The starting design is an 81-residue minibinder with three helices, modelled against a salivary C-type lectin from mosquitoes of the Culex pipiens complex.

Target (possibly one domain of the protein): MFSKTVIGLVSFAVLCSLSGVQSDRPRYILQNTKVTYFEALRNCNDLGLQLASVNNAQDNTLLKAAIGTQTGPWWSAGTDLGDEMKWMWITSKNPFGYTNWAPGQPENADTNENCLIVGFPVGQGETRWKDEPCGTKYKYICEPKSEQRPNRAG

Starting design: SEEDRKELEETMKEIAKGAKKGQELKERYEKEGGKVPKNDPEYVKIMKFIKEKKKKFKKLAKKLGVTILETIKLYDKYYSQ

Co-folded model of the target and the binder:
């Protein structure tokens, strides 16, 4: 006797799985249009998202997964426009704790490079950071707003 | 004060103008396949100007309680013009 209940349970489990997948948004969402840092901020917000931050090594692992073999650079939410050399994520207003600067970055003598790209130097799957002039046009990365992301307990 | 607020905005306008000049200089060199040397006299002048105005802006911003979000909005306003 093949249990019709087993078939029903499998179908119900599949529907529950799809509902669970619907609640798990991608952490990093790549945008291919080249824009200024300020346009990237607005464009992410227009999508109901925010410009991306990278707060720890786990975030960087998710970023690597999202970019795959693509090459940067991409705008992130990082900036020192408020106070020179005091980098923060504009989206959370948190100062940097975790950093992933490319070697020799940020460039300390250049007061006109106040916004953060990831994916420097240019190479497949690169995620390291560089400061750039905020008016330069680059691709960008959005993320869900922090209220919409599950907080993973350690 | 209202005078301090007006001076804050004028200072950001100057910073944005300097940043645009820096971007234009960068693009001129890139058009010819190069990079702006750090000792280029025009570059040094632009960076010194921006640094001076940022120091003034920081002082006024602290006095007036201006947030980073307001700073970004002001920069964007004058840079996008």
């Amino acid at each position: 006797m093949f249990s019709k209940t087993v078939i029903g349970l499998v179908s119900f489990a599949v529907l529950c799985s799809l509902s669970g997948v619907q609640s798990d948004r991608p952490r990093y969402i790549l945008q291919n249009t080249k824009v200024t840092y300020f346009e990237a901020l607005r464009n992410c917000n227009d999508l109901g998202l925010q410009l991306a931050s990278v707060n720890n090594a786990q975030d960087n692992t998710l970023l690597k997964a999202a970019i795959g073999t693509q090459t940067g650079p991409w705008w992130s939410a990082g900036t020192d426009l408020g106070d020179e050399m005091k980098w923060m994520w504009i989206t959370s207003k948190n100062p940097f704790g975790y950093t992933n600067w490319a070697p020799g970055q940020p460039e300390n003598a250049d007061t006109n490079e106040n916004c953060l790209i990831v994916g420097f130097p240019v190479g497949q799957g690169e995620t390291r950071w560089k400061d750039e002039p905020c008016g330069t046009k680059y691709k960008y990365i959005c993320e869900p707003k922090s209220e919409q992301r599950p907080n993973r307990a350690g | 004060s209202e005078e301090d607020r007006k001076e804050l905005e004028e200072t950001m306008k100057e910073i944005a103008k300097g940043a645009k000049k820096g971007q234009e200089l960068k693009e001129r060199y890139e058009k010819e396949g190069g990079k702006v040397p750090k000792n280029d006299p025009e570059y040094v002048k632009i960076m010194k100007f921006i640094k001076e105005k940022k120091k003034k802006f920081k002082k006024l911003a602290k006095k007036l309680g201006v947030t980073i979000l307001e700073t970004i909005k002001l920069y964007d306003k004058y840079y996008s013009q």

The binder's third helix covers a largely hydrophobic patch: I68, L69, I72 and Y75 lie across the target's F38, L81, G82, M88 and I90. Further along, binder D76 pairs with target R42, and binder Y79 rests on target G135.

The second helix faces polar loops. Its M47 and I50 lean on target N112, its Y43 hydrogen-bonds to target D110, and its K54 and K58 form salt bridges with target E84 and D83. From the first helix, K26 reaches target E132.

All structures and binding effects described here are computed rather than measured. Each trial makes substitutions in the binder and is compared with the running best, initially the starting design.

Trial 1 makes I72→M, replacing an isoleucine that sits against target F38 and I90. The substitution is predicted to diminish binding. Methionine keeps those partners and also reaches target Y37 and L81, so touching more residues is not enough. Its long, flexible chain may fit this spot less comfortably than a compact, branched one.

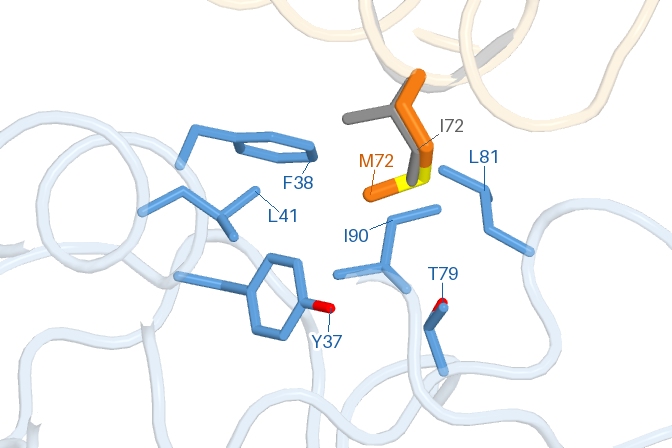
I72→M beside target F38, L81 and I90, with the old side chain in gray, the new one in orange and target residues in blue. The close-ups each come from a single predicted structure, whose polar contacts are dashed; the text goes by what most predictions agree on, which may be fewer bonds.

Trial 2 combines L69→K and Y75→I. The leucine touches target I90 and K93, while the tyrosine lies on target F38 and L81. The predicted effect is strongly negative, and the binder cannot be placed reliably. A positive charge beside K93 and the loss of an aromatic ring are both plausible causes, which this trial cannot separate.

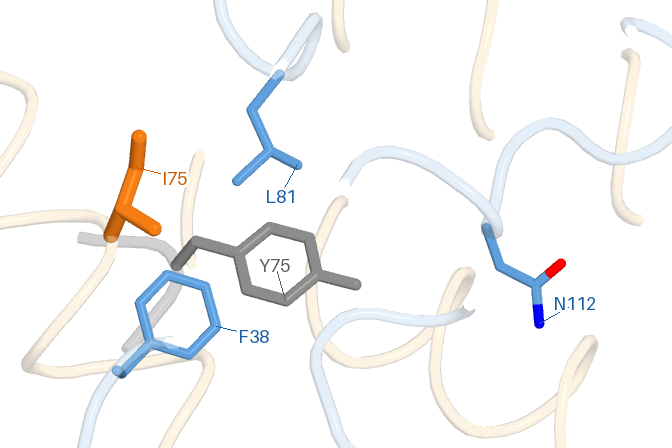
Y75→I with target F38, L81 and N112.

Trial 3 tries D76→L, at an aspartate that touches target F38 and forms a salt bridge with target R42. This is predicted to destabilize the complex severely. The leucine meets target C134 instead, and the binder shifts: its first helix gains contacts with target D110 and N112, while M47 and I50 lose hold of N112. The charge pair probably helps fix the binder's position.

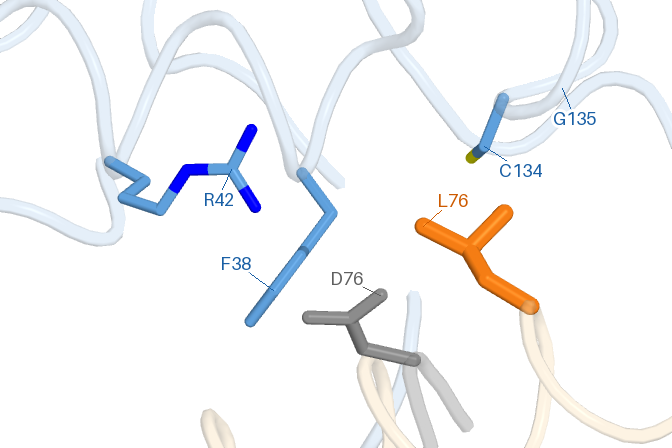
D76→L with target F38, R42 and C134.

Trial 4 returns to the isoleucine facing target F38 and I90, with I72→V. The variant is expected to be a stronger binder and becomes the running best, so V72 is carried forward. Although shorter by one carbon, valine keeps both partners and adds target L81. Taken with the methionine result, this suggests that a small side chain lets the helix settle more snugly.

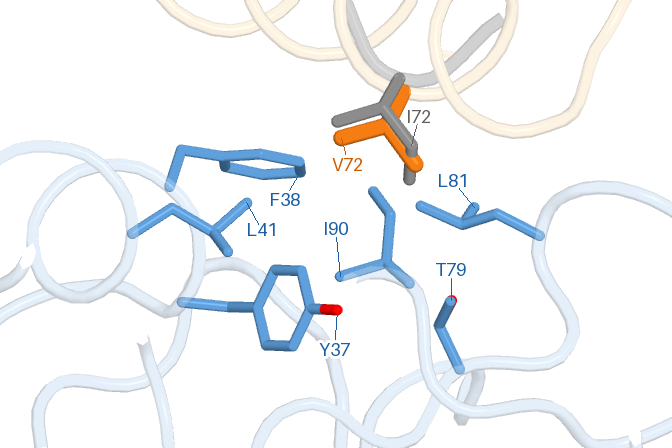
I72→V among target F38, L81 and I90.

Trial 5 makes Y75→Q, exchanging the ring that covers target F38 and L81 for a polar amide. Binding is predicted to diminish sharply. Glutamine touches target L81 and C134 but leaves F38. Despite some new contacts elsewhere, the binder loses its D76 salt bridge, its M47 contact and a hydrogen bond that Q23 makes to target T136 in the running best. The ring may steady the interface well beyond its own neighbors.

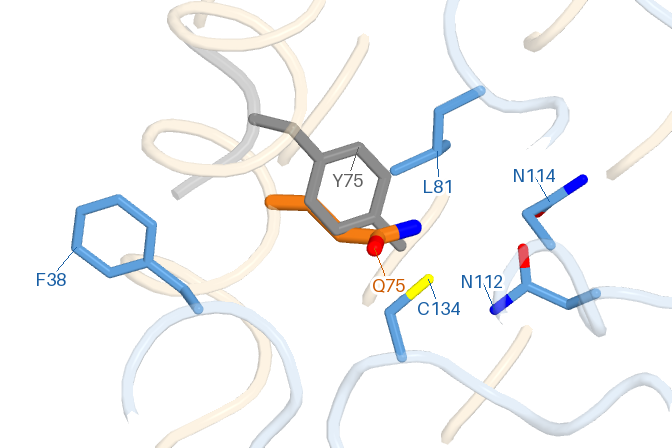
Y75→Q with target F38, L81 and C134.

In trial 6, Y75→V puts a small hydrophobic residue in place of the same tyrosine on target F38 and L81. The result is expected to be a much weaker binder. Valine still touches both, though binder Q23 again loses its hydrogen bond. Hydrophobic character alone seems insufficient, perhaps because valine covers so much less surface than a ring.

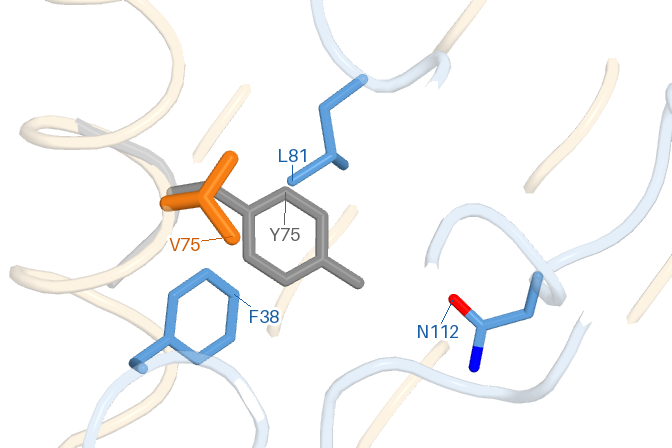
Y75→V with target F38 and L81.

Trial 7 moves to the second helix with M47→Y, where the methionine leans on target N112. The predicted effect is negative. Tyrosine lies against target D110 and T111 instead, and binder K26 forms a salt bridge with target E132, a pairing that is loose in the running best. These gains apparently do not make up for leaving N112, which the flexible methionine may follow more easily.

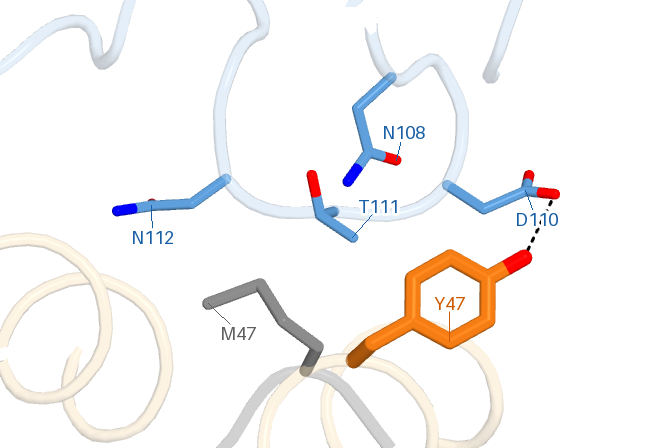
M47→Y along target D110, T111 and N112.

Trial 8 pairs M47→Y with K54→N. The methionine touches target N112, while the lysine forms a salt bridge with target E84 and hydrogen-bonds to N114 and the backbone of T111. Together the substitutions are predicted to destabilize the complex greatly. Y47 rests on target A109, D110 and T111 and bonds to the A109 backbone, but N54 finds no lasting partner. Since M47→Y alone costs less, losing the lysine's reach and charge probably adds the extra penalty.

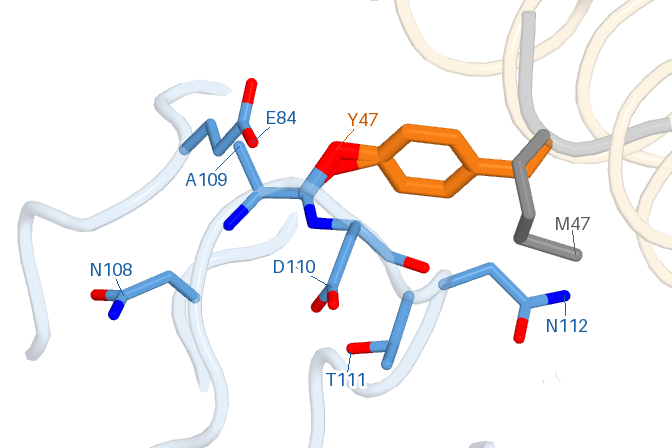
M47→Y near target A109, D110, T111 and N112.

Trial 9 tests Y75→R, offering a long, charged side chain where the tyrosine meets target F38 and L81. It is predicted to diminish binding greatly. Arginine keeps both contacts, while binder Q23 loses its bond to target T136. Size alone evidently does not replace the ring, and a charge is likely a poor match for these nonpolar neighbors.

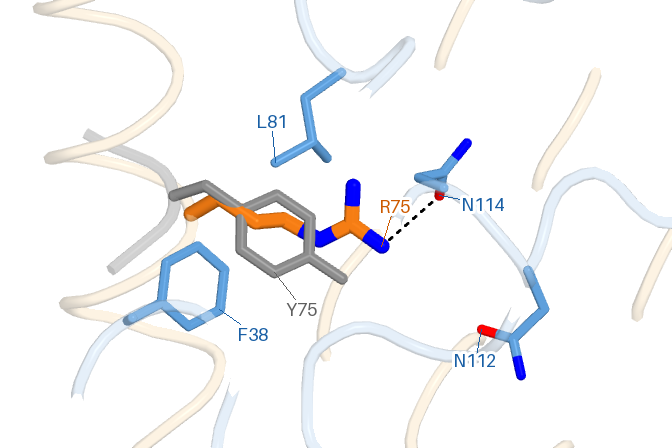
Y75→R with target F38 and L81.

Trial 10 makes A19→V and K54→T. The alanine only grazes target N112, and the lysine links target E84, T111 and N114. A much weaker binder is expected, and no dependable binding arrangement emerges. Threonine is uncharged and probably too short to maintain the lysine's network, although crowding by the valine could also contribute.

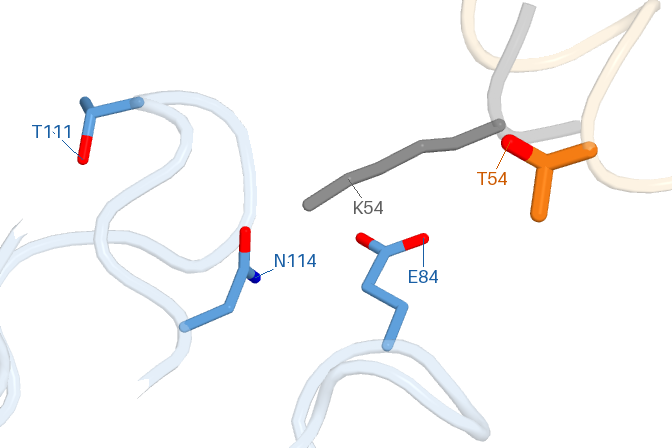
K54→T with target E84, T111 and N114.

In trial 11, Q23→M replaces the glutamine that hydrogen-bonds to target T136. Predicted binding is essentially unchanged, and the running best keeps Q23. Methionine nestles against target P133 and T136, and binder K26 pairs with target E132. These contacts seem to offset the lost hydrogen bond, which suggests that its disappearance is not the main problem in the Y75 variants.

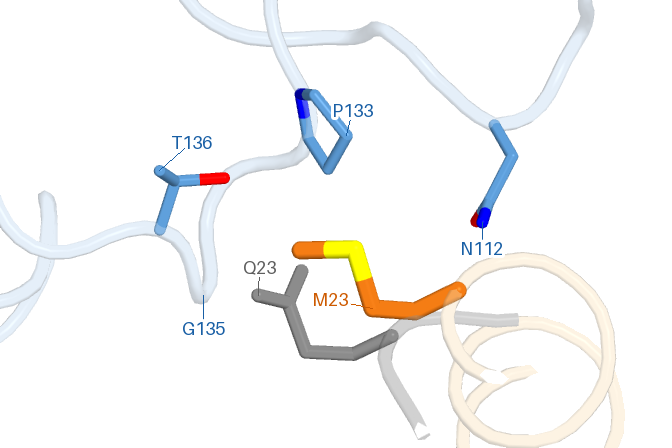
Q23→M with target P133 and T136.

Trial 12 combines K38→I and T71→S. Binder K38, in a loop, forms a salt bridge with target E107, while T71 brushes target L81 and G82. The predicted effect is very unfavorable. Neither new residue holds a steady contact, though binder I68 gains one with target G82. The cost could come from the missing charge pair, the missing threonine methyl group, or both.

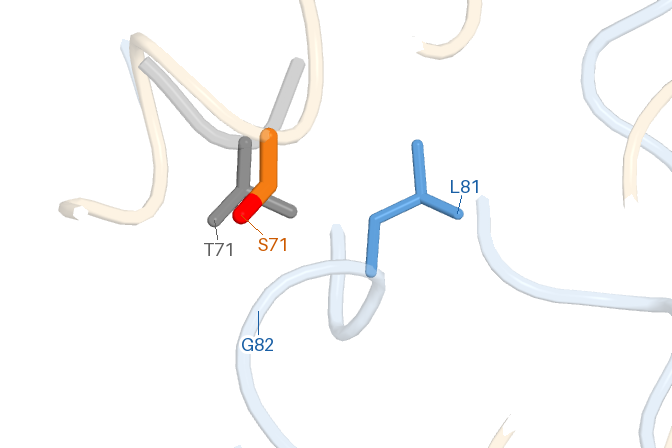
T71→S near target L81 and G82.

Trial 13 enlarges two side chains with I50→W and D76→E. The isoleucine rests on target N112, and the aspartate touches target F38 and pairs with R42. The combination is predicted to destabilize the complex substantially. Both replacements keep those partners, but binder K54 loses its bond to the target T111 backbone. Added bulk may nudge the helix away from this loop, although the contacts explain little of so large a drop.

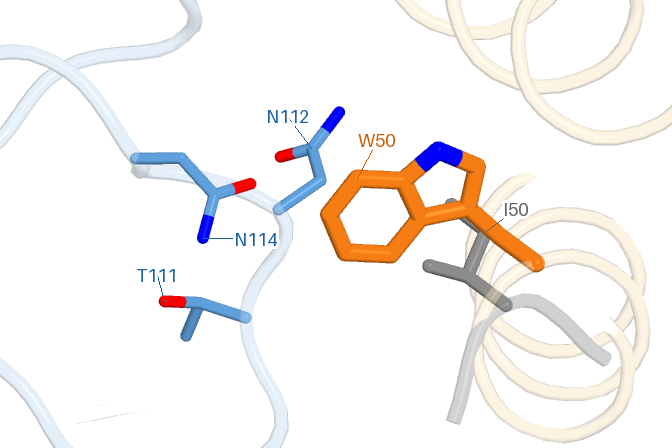
I50→W with target T111, N112 and N114.

Trial 14 introduces G22→T and Y79→K. The glycine lies just within reach of target N112, and the tyrosine rests on target G135. Predicted binding falls steeply, leaving the binder's placement uncertain. Threonine may need room that glycine leaves free, or lysine may be a poor substitute for a flat ring against the target's backbone.

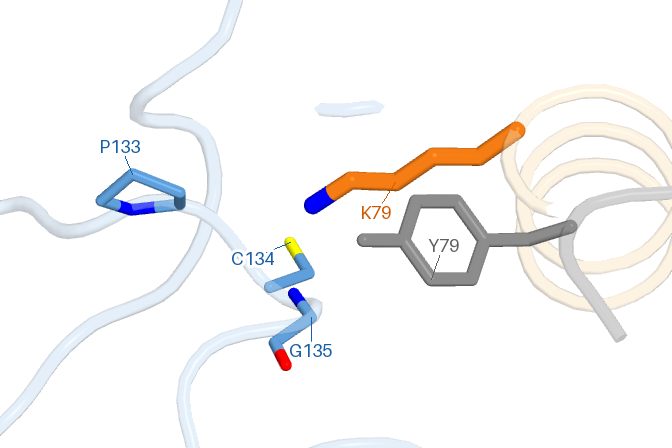
Y79→K with target P133, C134 and G135.

Trial 15 makes Y75→K on its own, again at the ring over target F38 and L81. This variant is expected to be a far weaker binder, and it yields no trustworthy pose. Polar, small hydrophobic and positively charged replacements have now all fared badly here, pointing to a need for the broad aromatic surface.

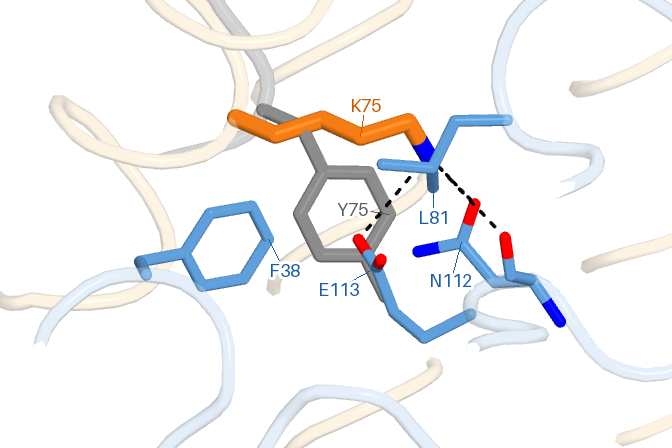
Y75→K with target F38 and L81.

Trial 16 tries I50→N, at the isoleucine lying against target N112. Binding is predicted to diminish. The asparagine only skims target T111 and N112 and forms no hydrogen bond with them. A polar target residue does not necessarily call for a polar partner: N112 seems better served by a nonpolar surface to lie against.

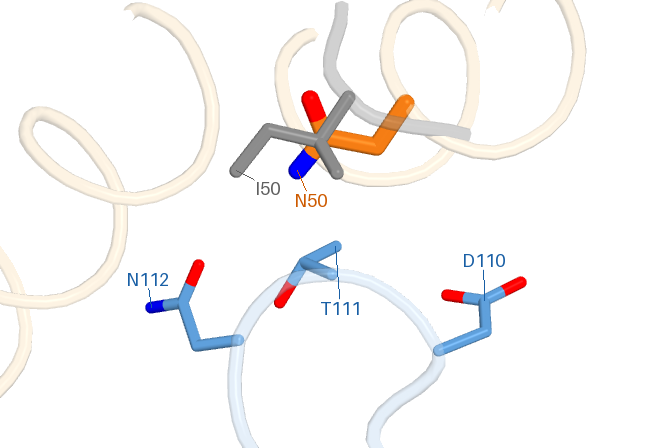
I50→N near target T111 and N112.

Trial 17 makes Y43→L and T71→F. In the running best used for this comparison, the tyrosine has no persistent target contact, and the threonine lightly touches target L81 and G82. The pair is predicted to destabilize the complex severely, and no reliable pose is found. Phenylalanine may be too large for the space by that loop, but an effect of losing the tyrosine cannot be excluded.

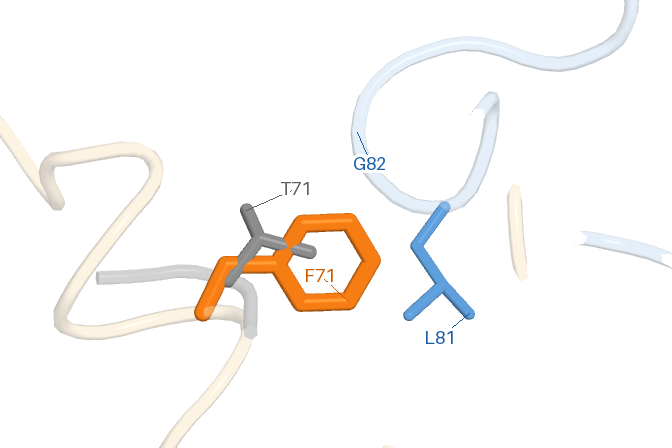
T71→F beside target L81 and G82.

Trial 18 joins K26→S with M47→Y. The lysine sits at the fringe of target E132 and T136, and the methionine touches target N112. The predicted effect is strongly negative. Y47 again lies on target D110 and T111, while S26 makes no lasting contact. The drop exceeds that of M47→Y alone, suggesting that even a loosely engaged positive charge near E132 is useful.

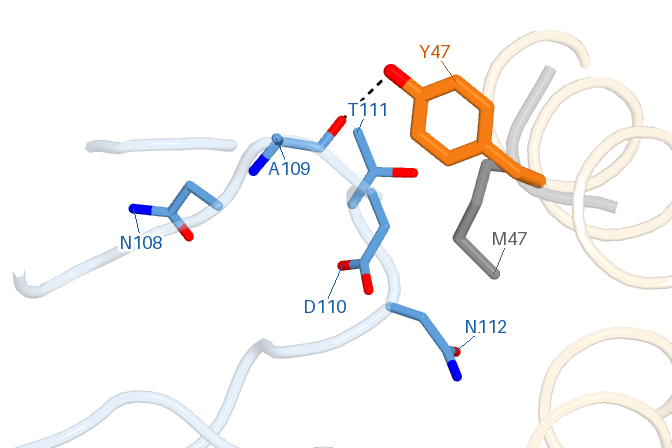
M47→Y with target D110, T111 and N112.

Trial 19 combines K26→R and I68→L. The lysine is in loose contact with target E132 and T136, and the isoleucine sits against target T79, M88 and I90. These substitutions are predicted to boost binding, and both enter the running best. Arginine forms a salt bridge with target E132 and a hydrogen bond to Y138, while leucine keeps the isoleucine's partners. Arginine's broad guanidinium group offers a plausible explanation, but leucine may also fit better, and neither substitution is tested alone.

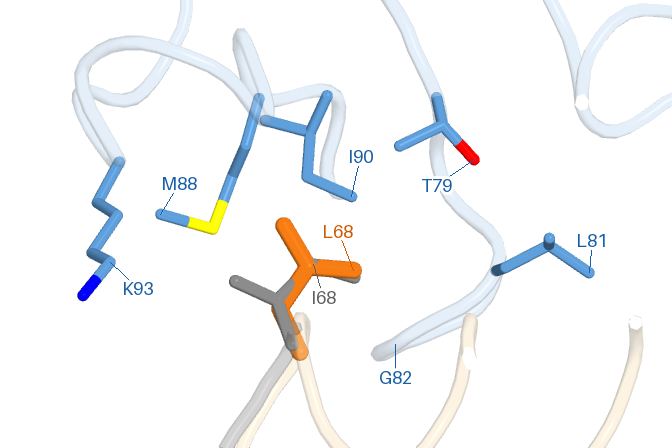
I68→L among target T79, M88 and I90.

The best design overall carries K26→R, I68→L and I72→V. It is expected to be a stronger binder than the starting design, and its interface is modelled with confidence.

Final design: SEEDRKELEETMKEIAKGAKKGQELRERYEKEGGKVPKNDPEYVKIMKFIKEKKKKFKKLAKKLGVTLLETVKLYDKYYSQ

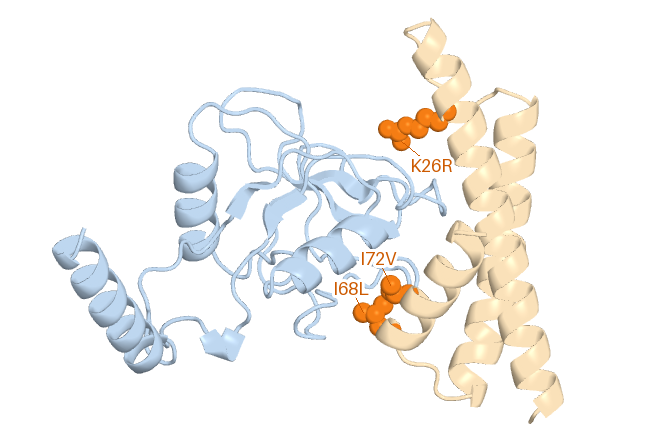
The final complex, with the target in pale blue, the binder in pale orange and the side chains that differ from the start as orange spheres.

On the target's hydrophobic patch around F38, L81, M88 and I90, the predictions favor a close fit over extra bulk. Binder position 72 does best with a small, branched valine, and leucine suits position 68. Position 75 needs its tyrosine: every replacement tried is heavily penalized, though no other aromatic residue is tested. Keeping T71 and Y79 is prudent, on the weaker evidence of paired substitutions.

Around that patch, the predictions favor complementary charges. Binder D76 pairs with target R42, R26 engages target E132 and Y138, and K54 ties together target E84, T111 and N114. Against target N112, they favor medium-sized nonpolar side chains, as in M47 and I50. Position 23 is more tolerant, accepting glutamine or methionine.

The changes to avoid are those that remove these charges, give up the ring at 75, lengthen the side chain at 72, or put tyrosine at 47 or asparagine at 50. On this target, a side chain that touches more residues is not necessarily predicted to bind better.